The target is the bacterial large ribosomal subunit protein uL29.

Target sequence: MNKKNPYSDLLAKSLDELAQLEAELAAKRFTLRFQHAVGQVENTAEIRKTRRELARVKTALRHKLAQ

Starting binder sequence: GVEESIKEFEKSLEGLKKGAKESKDPDEAAAYAIAAEPLEAGIKLLKELVKNAPSEKEAESVVEAFRTEFERLKRYLAEILAHDARIRAHEGNN

Folding the sequences together gives this model.
Amino acid sequence: MNKKNPYSDLLAKSLDELAQLEAELAAKRFTLRFQHAVGQVENTAEIRKTRRELARVKTALRHKLAQ
Amino acid sequence: GVEESIKEFEKSLEGLKKGAKESKDPDEAAAYAIAAEPLEAGIKLLKELVKNAPSEKEAESVVEAFRTEFERLKRYLAEILAHDARIRAHEGNN
Repeated sequence: MNKKNPYSDLLAKSLDELAQLEAELAAKRFTLRFQHAVGQVENTAEIRKTRRELARVKTALRHKLAQ
Repeated sequence: GVEESIKEFEKSLEGLKKGAKESKDPDEAAAYAIAAEPLEAGIKLLKELVKNAPSEKEAESVVEAFRTEFERLKRYLAEILAHDARIRAHEGNN
């Protein structure tokens, strides 16, 4: 009832928007992880944030496709 | 070797660009295009790191780091395409 979280914003998006966002986050994760693995960046917090966002988008997609 | 691996990655990039241009479904084409962009940038960085590597062992290490992350991206791309197929079957028009 009085909950506020980023998941509710994802549920407001269309299926097409969520699919696009999933692709963008996967691409971002690739870039960040490769750059980190070769020592170009040291931002493990951003890698974790991207992983969490990707998981939320996948859950939102599953939820909307079950409707 | 290192040069052969880079050629493999470039061939994969060409395949993604081809998928982006030739896919009949705009959402599928977009997924290919979104993946191709960071792969192309990643290959450019990989080539620079290989060229400037202090040893062959370090060049091989950078190639293997790239390969590991590229294999992960390929698995996510396949997953994205499977979701796209389910979206079309779901008849979404939101």

All structures and binding outcomes here are computed predictions, with no experimental measurements behind them.

The first variant changes the binder's E to D at position 69 and I to S at position 80, both in helix 3. E69 lies against target F30, R33 and F34 and forms a salt bridge with R33, while I80 rests on target E22 and A23. When these mutations are introduced, the predicted complex is weaker, and the starting design remains the parent. No reliable pose emerges, so there are no new contacts to read, though both shorter side chains may fall short of their partners.

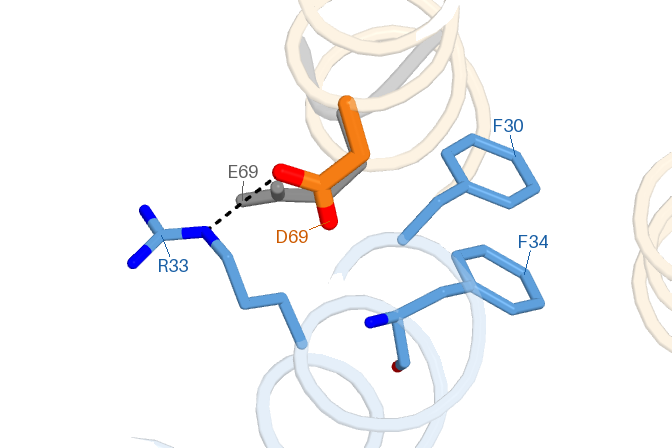
E to D at position 69, with the old side chain gray, the new one orange, and target F30, R33 and F34 blue. The close-ups each come from a single predicted structure, whose polar contacts are dashed; some don't hold up in repeat predictions, and the text doesn't count them.

Next come D to T at position 27 in helix 2 and R to L at position 86 in helix 3. D27 sits near the similarly charged target D16, and R86 touches target L65. With this pair, the binder is predicted to bind far more readily, and the variant becomes the parent. T27 hydrogen-bonds to target D16, binder A30 meets target Q20, and L86 has no steady contact. Replacing repulsion with a hydrogen bond is a plausible cause, although neither mutation is tested alone.

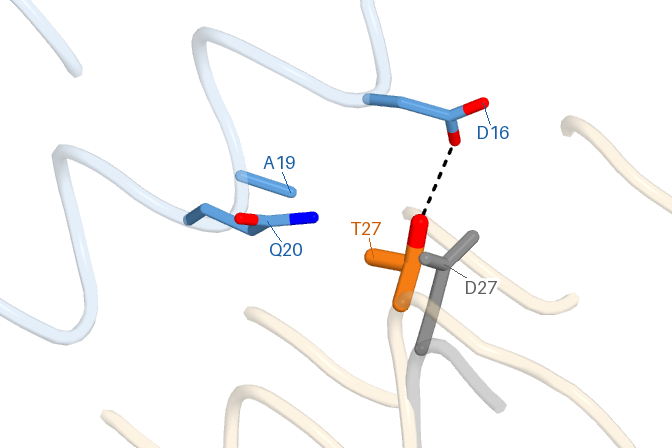
D to T at position 27, with target D16, A19 and Q20.

In helix 3, A to S at position 65 accompanies F to W at position 70. A65 rests on target F34, and F70 only grazes target F30. Benchmarked against the parent, this variant ranks about equally for predicted binding and is not kept. Both contacts persist as they were, suggesting room for a hydroxyl and a larger ring.

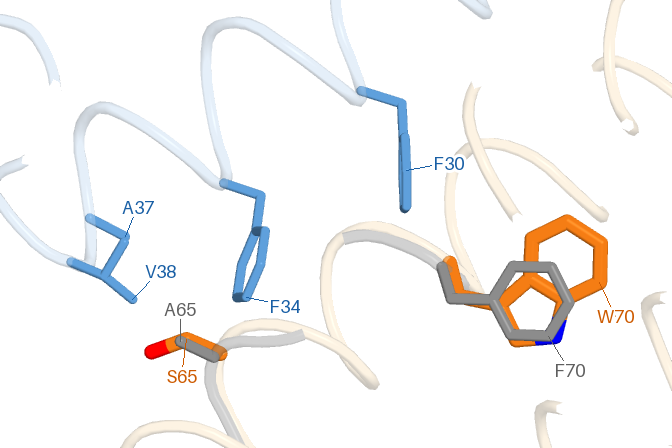
A to S at position 65 and F to W at position 70, with target F30, F34, A37 and V38.

F to V at position 66 replaces a helix 3 ring that nestles against target F30 and F34. When it is introduced, the modelled complex is much weaker, and the parent stays. V66 only brushes target F34 and V38, and other contacts rearrange, including loss of the hydrogen bond from binder T27 to target D16. Valine is probably too short to fill the space beside the two target rings.

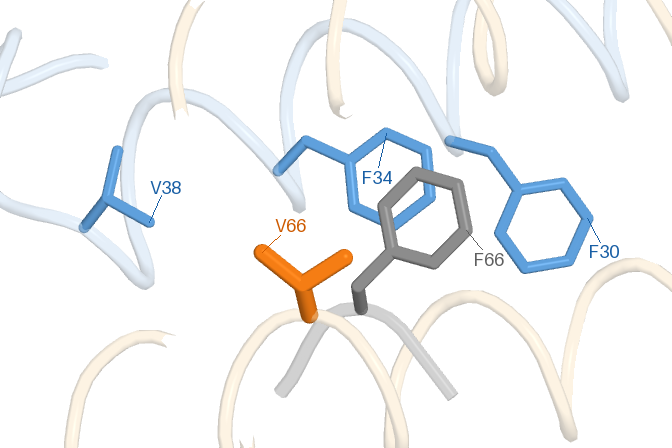
F to V at position 66, with target F30, F34 and V38.

Another helix 3 variant combines F to I at position 70 with R to A at position 88. F70 skims target F30, while R88 forms a salt bridge with target D16. The binder is now expected to bind far less readily, so neither mutation is kept. I70 settles against target F30, but A88 has no steady partner. The missing salt bridge is a likely contributor, though the branched isoleucine may also disturb the helix.

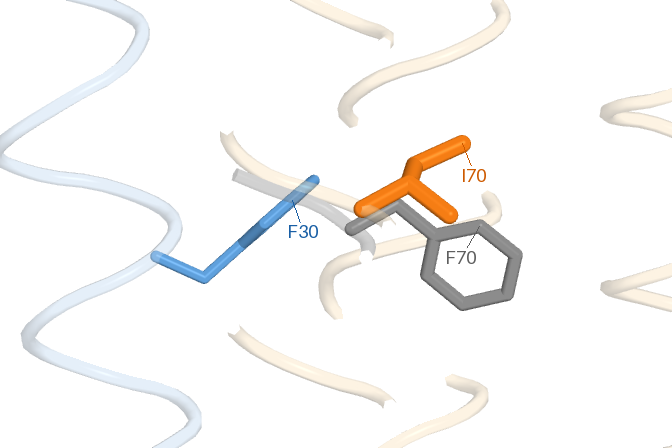
F to I at position 70, with target F30.

Now take E to M at position 69 with H to V at position 83. E69 pairs with target R33 beside F30 and F34, and H83, further along helix 3, touches target L65. Against the parent, this variant ranks far lower for predicted binding and is dropped. It cannot be placed reliably on the target. Methionine preserves length but has no charge for a salt bridge, which may explain part of the loss.

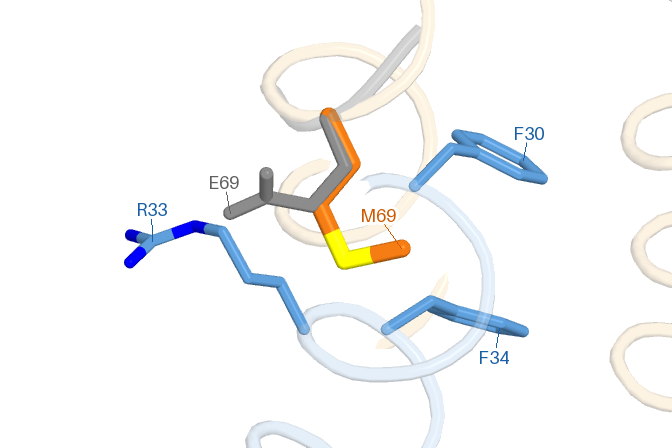
E to M at position 69, overlaid on the parent's pose, with target F30, R33 and F34.

L to F at position 45 enlarges a helix 2 residue that contacts target F34 and Q40. With this mutation, the computed complex is weaker, and leucine stays. F45 keeps both partners and adds target V38, while target F34 gains binder L49 and loses binder V62. The ring may displace its neighbours, so touching more of the target need not mean fitting it better.

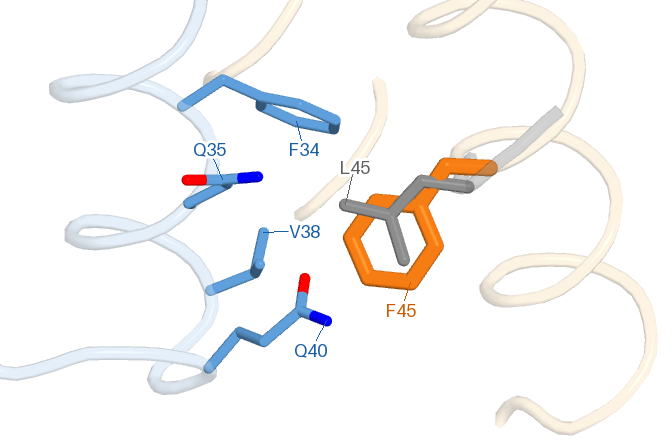
L to F at position 45, with target F34, Q35, V38 and Q40.

G to N at position 42 in helix 2 is paired with E to V at position 69. G42 scarcely reaches target F34, whereas E69 holds the salt bridge to target R33. So changed, the binder is predicted to bind much less readily, and the parent stands. No dependable pose is available. Valine cannot form the bridge and asparagine may crowd a tight space, but the two effects cannot be separated.

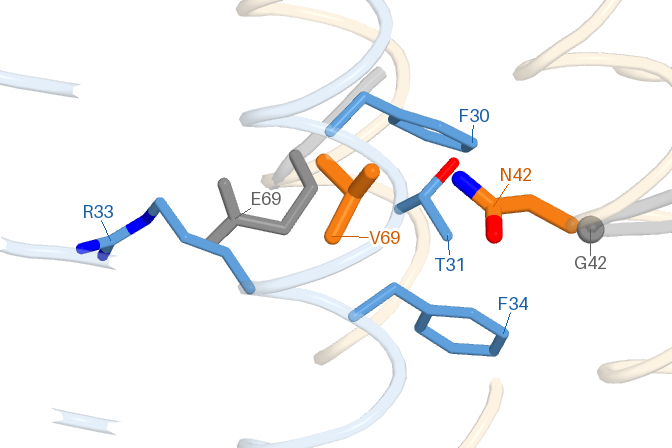
E to V at position 69 and G to N at position 42, overlaid on the parent's pose, with target F30, T31, R33 and F34.

F to I at position 70 returns, this time with L to F at position 73 in the same helix. F70 lightly touches target F30, and L73 lies on target A26 and F30. Compared with the parent, the variant ranks lower for modelled binding and is set aside. I70 remains peripheral and F73 adds target A27, but binder V62 loses target F34 and V38. Extra bulk at position 73 may shift the helices, although isoleucine could share responsibility.

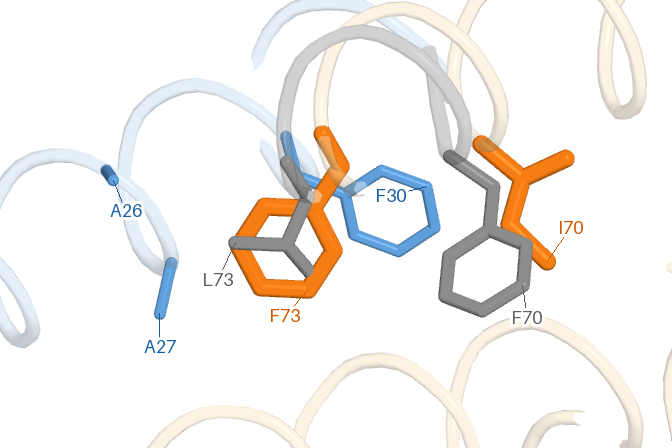
L to F at position 73 and F to I at position 70, with target A26, A27 and F30.

Consider V to Y at position 62 with Y to D at position 76, both in helix 3. V62 contacts target F34 and V38, and Y76 lies against target A26, L54 and K58. When both are introduced, the predicted complex is tighter, and this variant becomes the parent. Y62 retains target V38, while D76 retains target A26 and forms salt bridges with target R29 and K58. A carboxylate seems well suited to this basic patch, though the new tyrosine may also contribute.

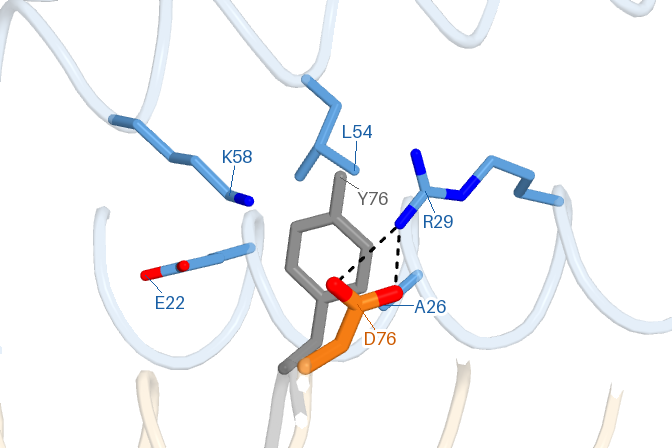
Y to D at position 76, with target E22, A26, R29, L54 and K58.

A to L at position 30 in helix 2 comes with I to V at position 87 in helix 3. The old residues touch target Q20 and L15, respectively. The binder is expected to bind about as before, and the parent is unchanged. Each new residue keeps the same partner, suggesting some freedom of size at both sites.

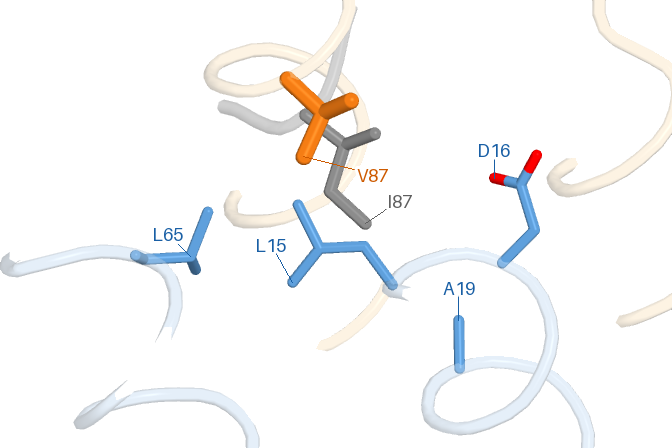
I to V at position 87, with target L15, D16, A19 and L65.

E to D at position 69 is now combined with L to V at position 86. E69 spans target F30, R33 and F34, and in this parent L86 reaches target L65. Benchmarked against the parent, the variant ranks lower for predicted binding and is discarded. D69 keeps the salt bridge but trades packing against target F34 for a hydrogen bond to its backbone, and V86 has no lasting contact. Charge alone may therefore be insufficient at position 69, although shortening residue 86 could matter too.

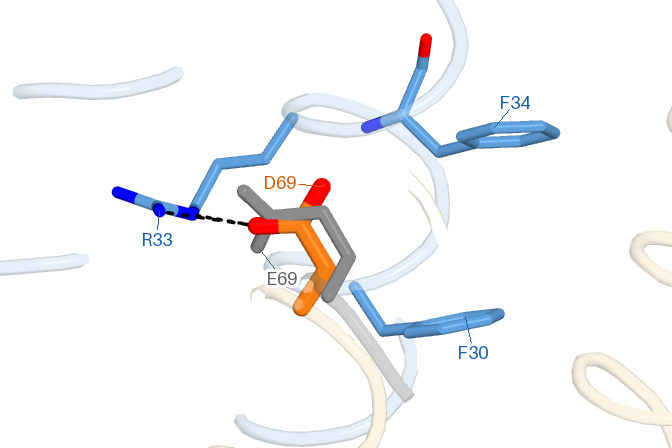
E to D at position 69, with target F30, R33 and F34.

The next mutations are L to P at position 73 and R to P at position 88. L73 covers target A26 and F30, and R88 pairs with target D16. Carrying both, the binder is predicted to bind far less readily, and the parent stays. P73 keeps only target F30, P88 has no steady partner, and binder D76 loses its bridge to target R29. Proline lacks the backbone hydrogen that helices use for bonding, so distortion of helix 3 probably compounds the lost contacts.

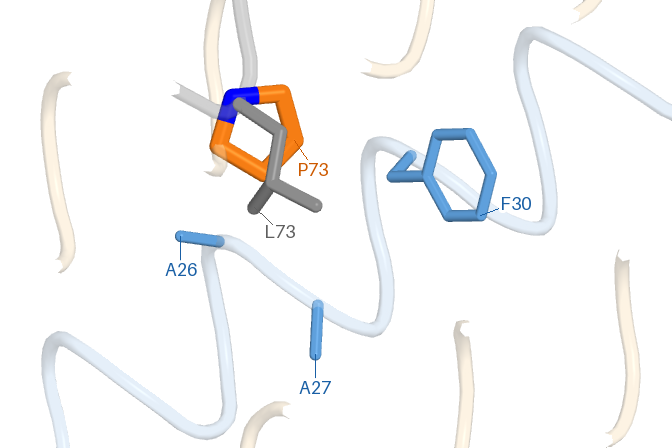
L to P at position 73, with target A26, A27 and F30.

P to A at position 38 alters a helix 2 residue resting on target A27. When it is introduced, the modelled complex is much tighter, and the variant becomes the parent. A38 touches both target A27 and F30. Binder T27 also gains a hydrogen bond to target Q20, and binder L49 reaches target F34. This mutation stands alone, so it earns the credit. Alanine likely allows a more regular helix that seats better along its length.

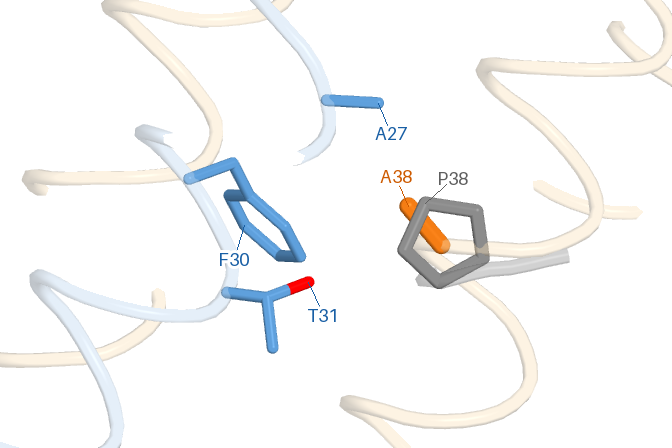
P to A at position 38, with target A27, F30 and T31.

F to L at position 70 replaces the ring that grazes target F30. Set against the parent, this variant ranks about equally for computed binding and is not adopted. L70 is just as marginal a contact, and binder T27 loses its hydrogen bond to target Q20. Neither the ring nor that bond appears essential.

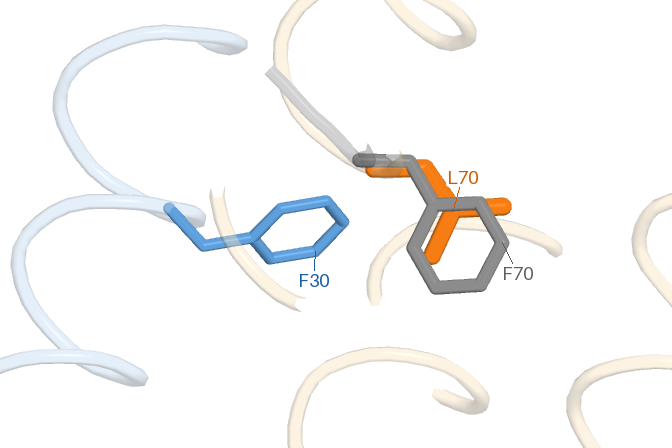
F to L at position 70, with target F30.

E to P at position 3 in helix 1 accompanies L to E at position 45. E3 has no steady contact with the target, while L45 lies against target F34 and Q40. The binder is predicted to bind much as before, so the parent remains. P3 likewise makes no steady contact, E45 hydrogen-bonds to target Q35, and binder L49 picks up target Q40. These new contacts may offset the lost leucine packing.

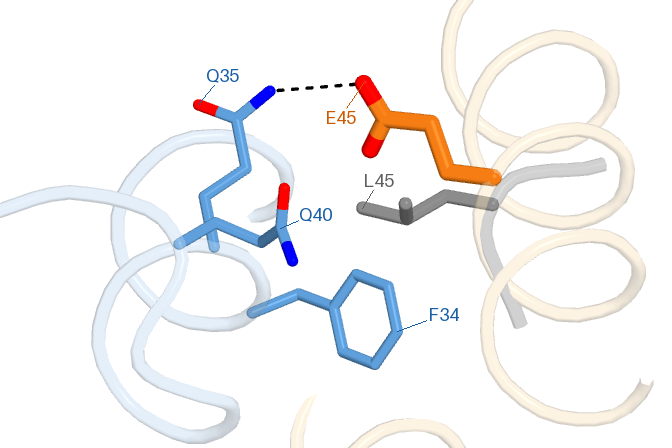
L to E at position 45, with target F34, Q35 and Q40.

A to K at position 30 is joined by D to L at position 84 in helix 3. A30 touches target Q20, and D84 sits near the negative charge of target D16. With these mutations, the predicted complex is essentially no different, and neither is kept. K30 only skims target Q20, while L84 rests on target A19. One repulsion disappears, but binder D25 now approaches target D16, so gains and losses may cancel.

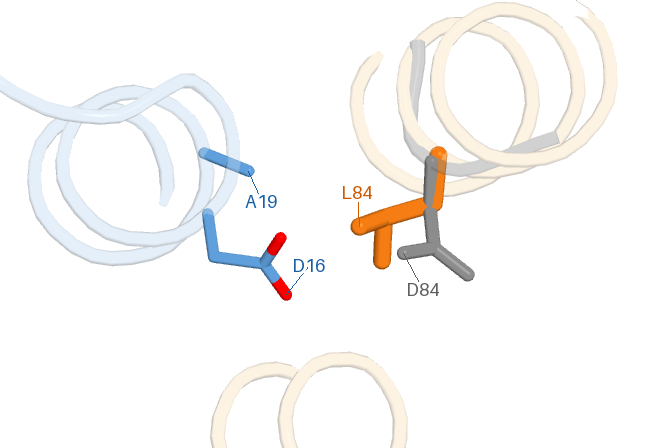
D to L at position 84, with target D16 and A19.

I to M at position 34 in helix 2 is paired with F to L at position 66. Binder I34 contacts target A23 and E24, and F66 contacts target F30 and F34. Relative to the parent, the variant ranks about equally for predicted binding and is not carried forward. Both replacements keep those partners. Leucine apparently reaches the two target rings, which valine did not do in an earlier parent.

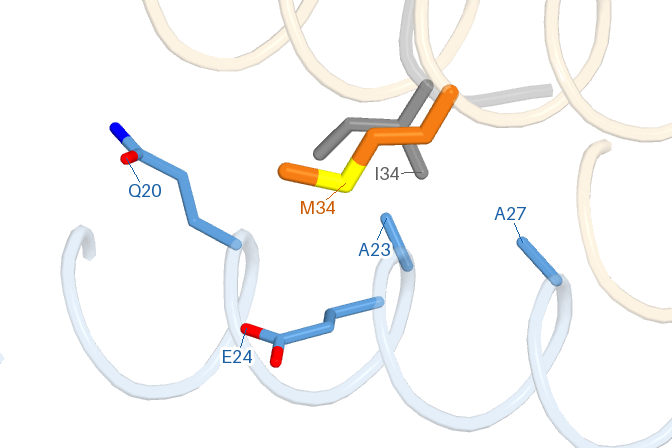
I to M at position 34, with target Q20, A23, E24 and A27.

Y to T at position 62 comes with R to S at position 72, both in helix 3. Y62 touches target V38, while R72 lies against target R29 and near target R33, all positively charged. The binder is expected to bind about as before, and the parent is retained. T62 contacts target F34, and S72 hydrogen-bonds to target R29. Relief of repulsion may be balanced by lost packing, including that of binder A65 on target F34.

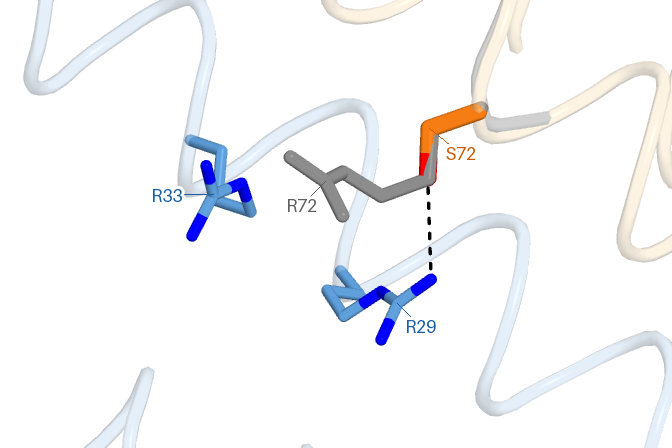
R to S at position 72, with target R29 and R33.

The best design overall carries D to T at position 27, P to A at position 38, V to Y at position 62, Y to D at position 76 and R to L at position 86. It ranks far above the start for predicted binding, and its interface is modelled with confidence.

Final binder sequence: GVEESIKEFEKSLEGLKKGAKESKDPTEAAAYAIAAEALEAGIKLLKELVKNAPSEKEAESYVEAFRTEFERLKRDLAEILAHDALIRAHEGNN

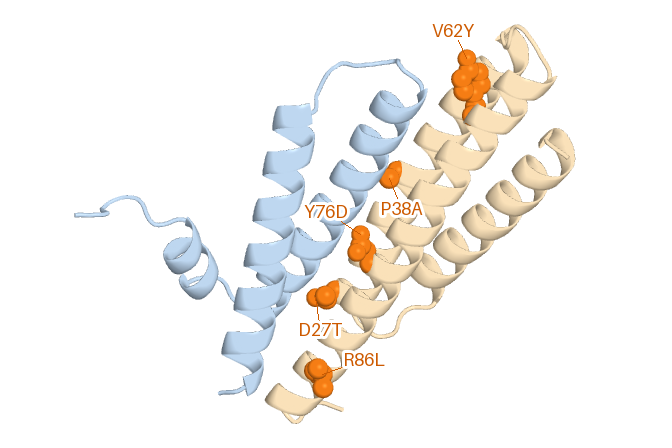
The whole final complex, with the target pale blue, the binder pale orange, and side chains that differ from the start as orange spheres.

The predictions favor a binder whose helices 2 and 3 enclose target F30 and F34 with well-fitted nonpolar side chains: alanine at position 38, phenylalanine or leucine at 66, and leucine at 73. They also favor glutamate at 69, which combines packing with a salt bridge to target R33. Every variant replacing it fares worse, though each carries a second mutation.

Around this core, the favored designs complement the target's charges. Aspartate at binder position 76 faces target R29 and K58, while neutral threonine at 27 and arginine at 88 face target D16. These preferences also rest on paired mutations. Binder positions 30, 34, 62, 65, 72 and 87 accept the alternatives tried, and position 70 accepts leucine or tryptophan. The predictions argue against proline within the contacting helices, valine at 66 and phenylalanine at 45, and less certainly against phenylalanine at 73, isoleucine at 70 and a negative charge at 27.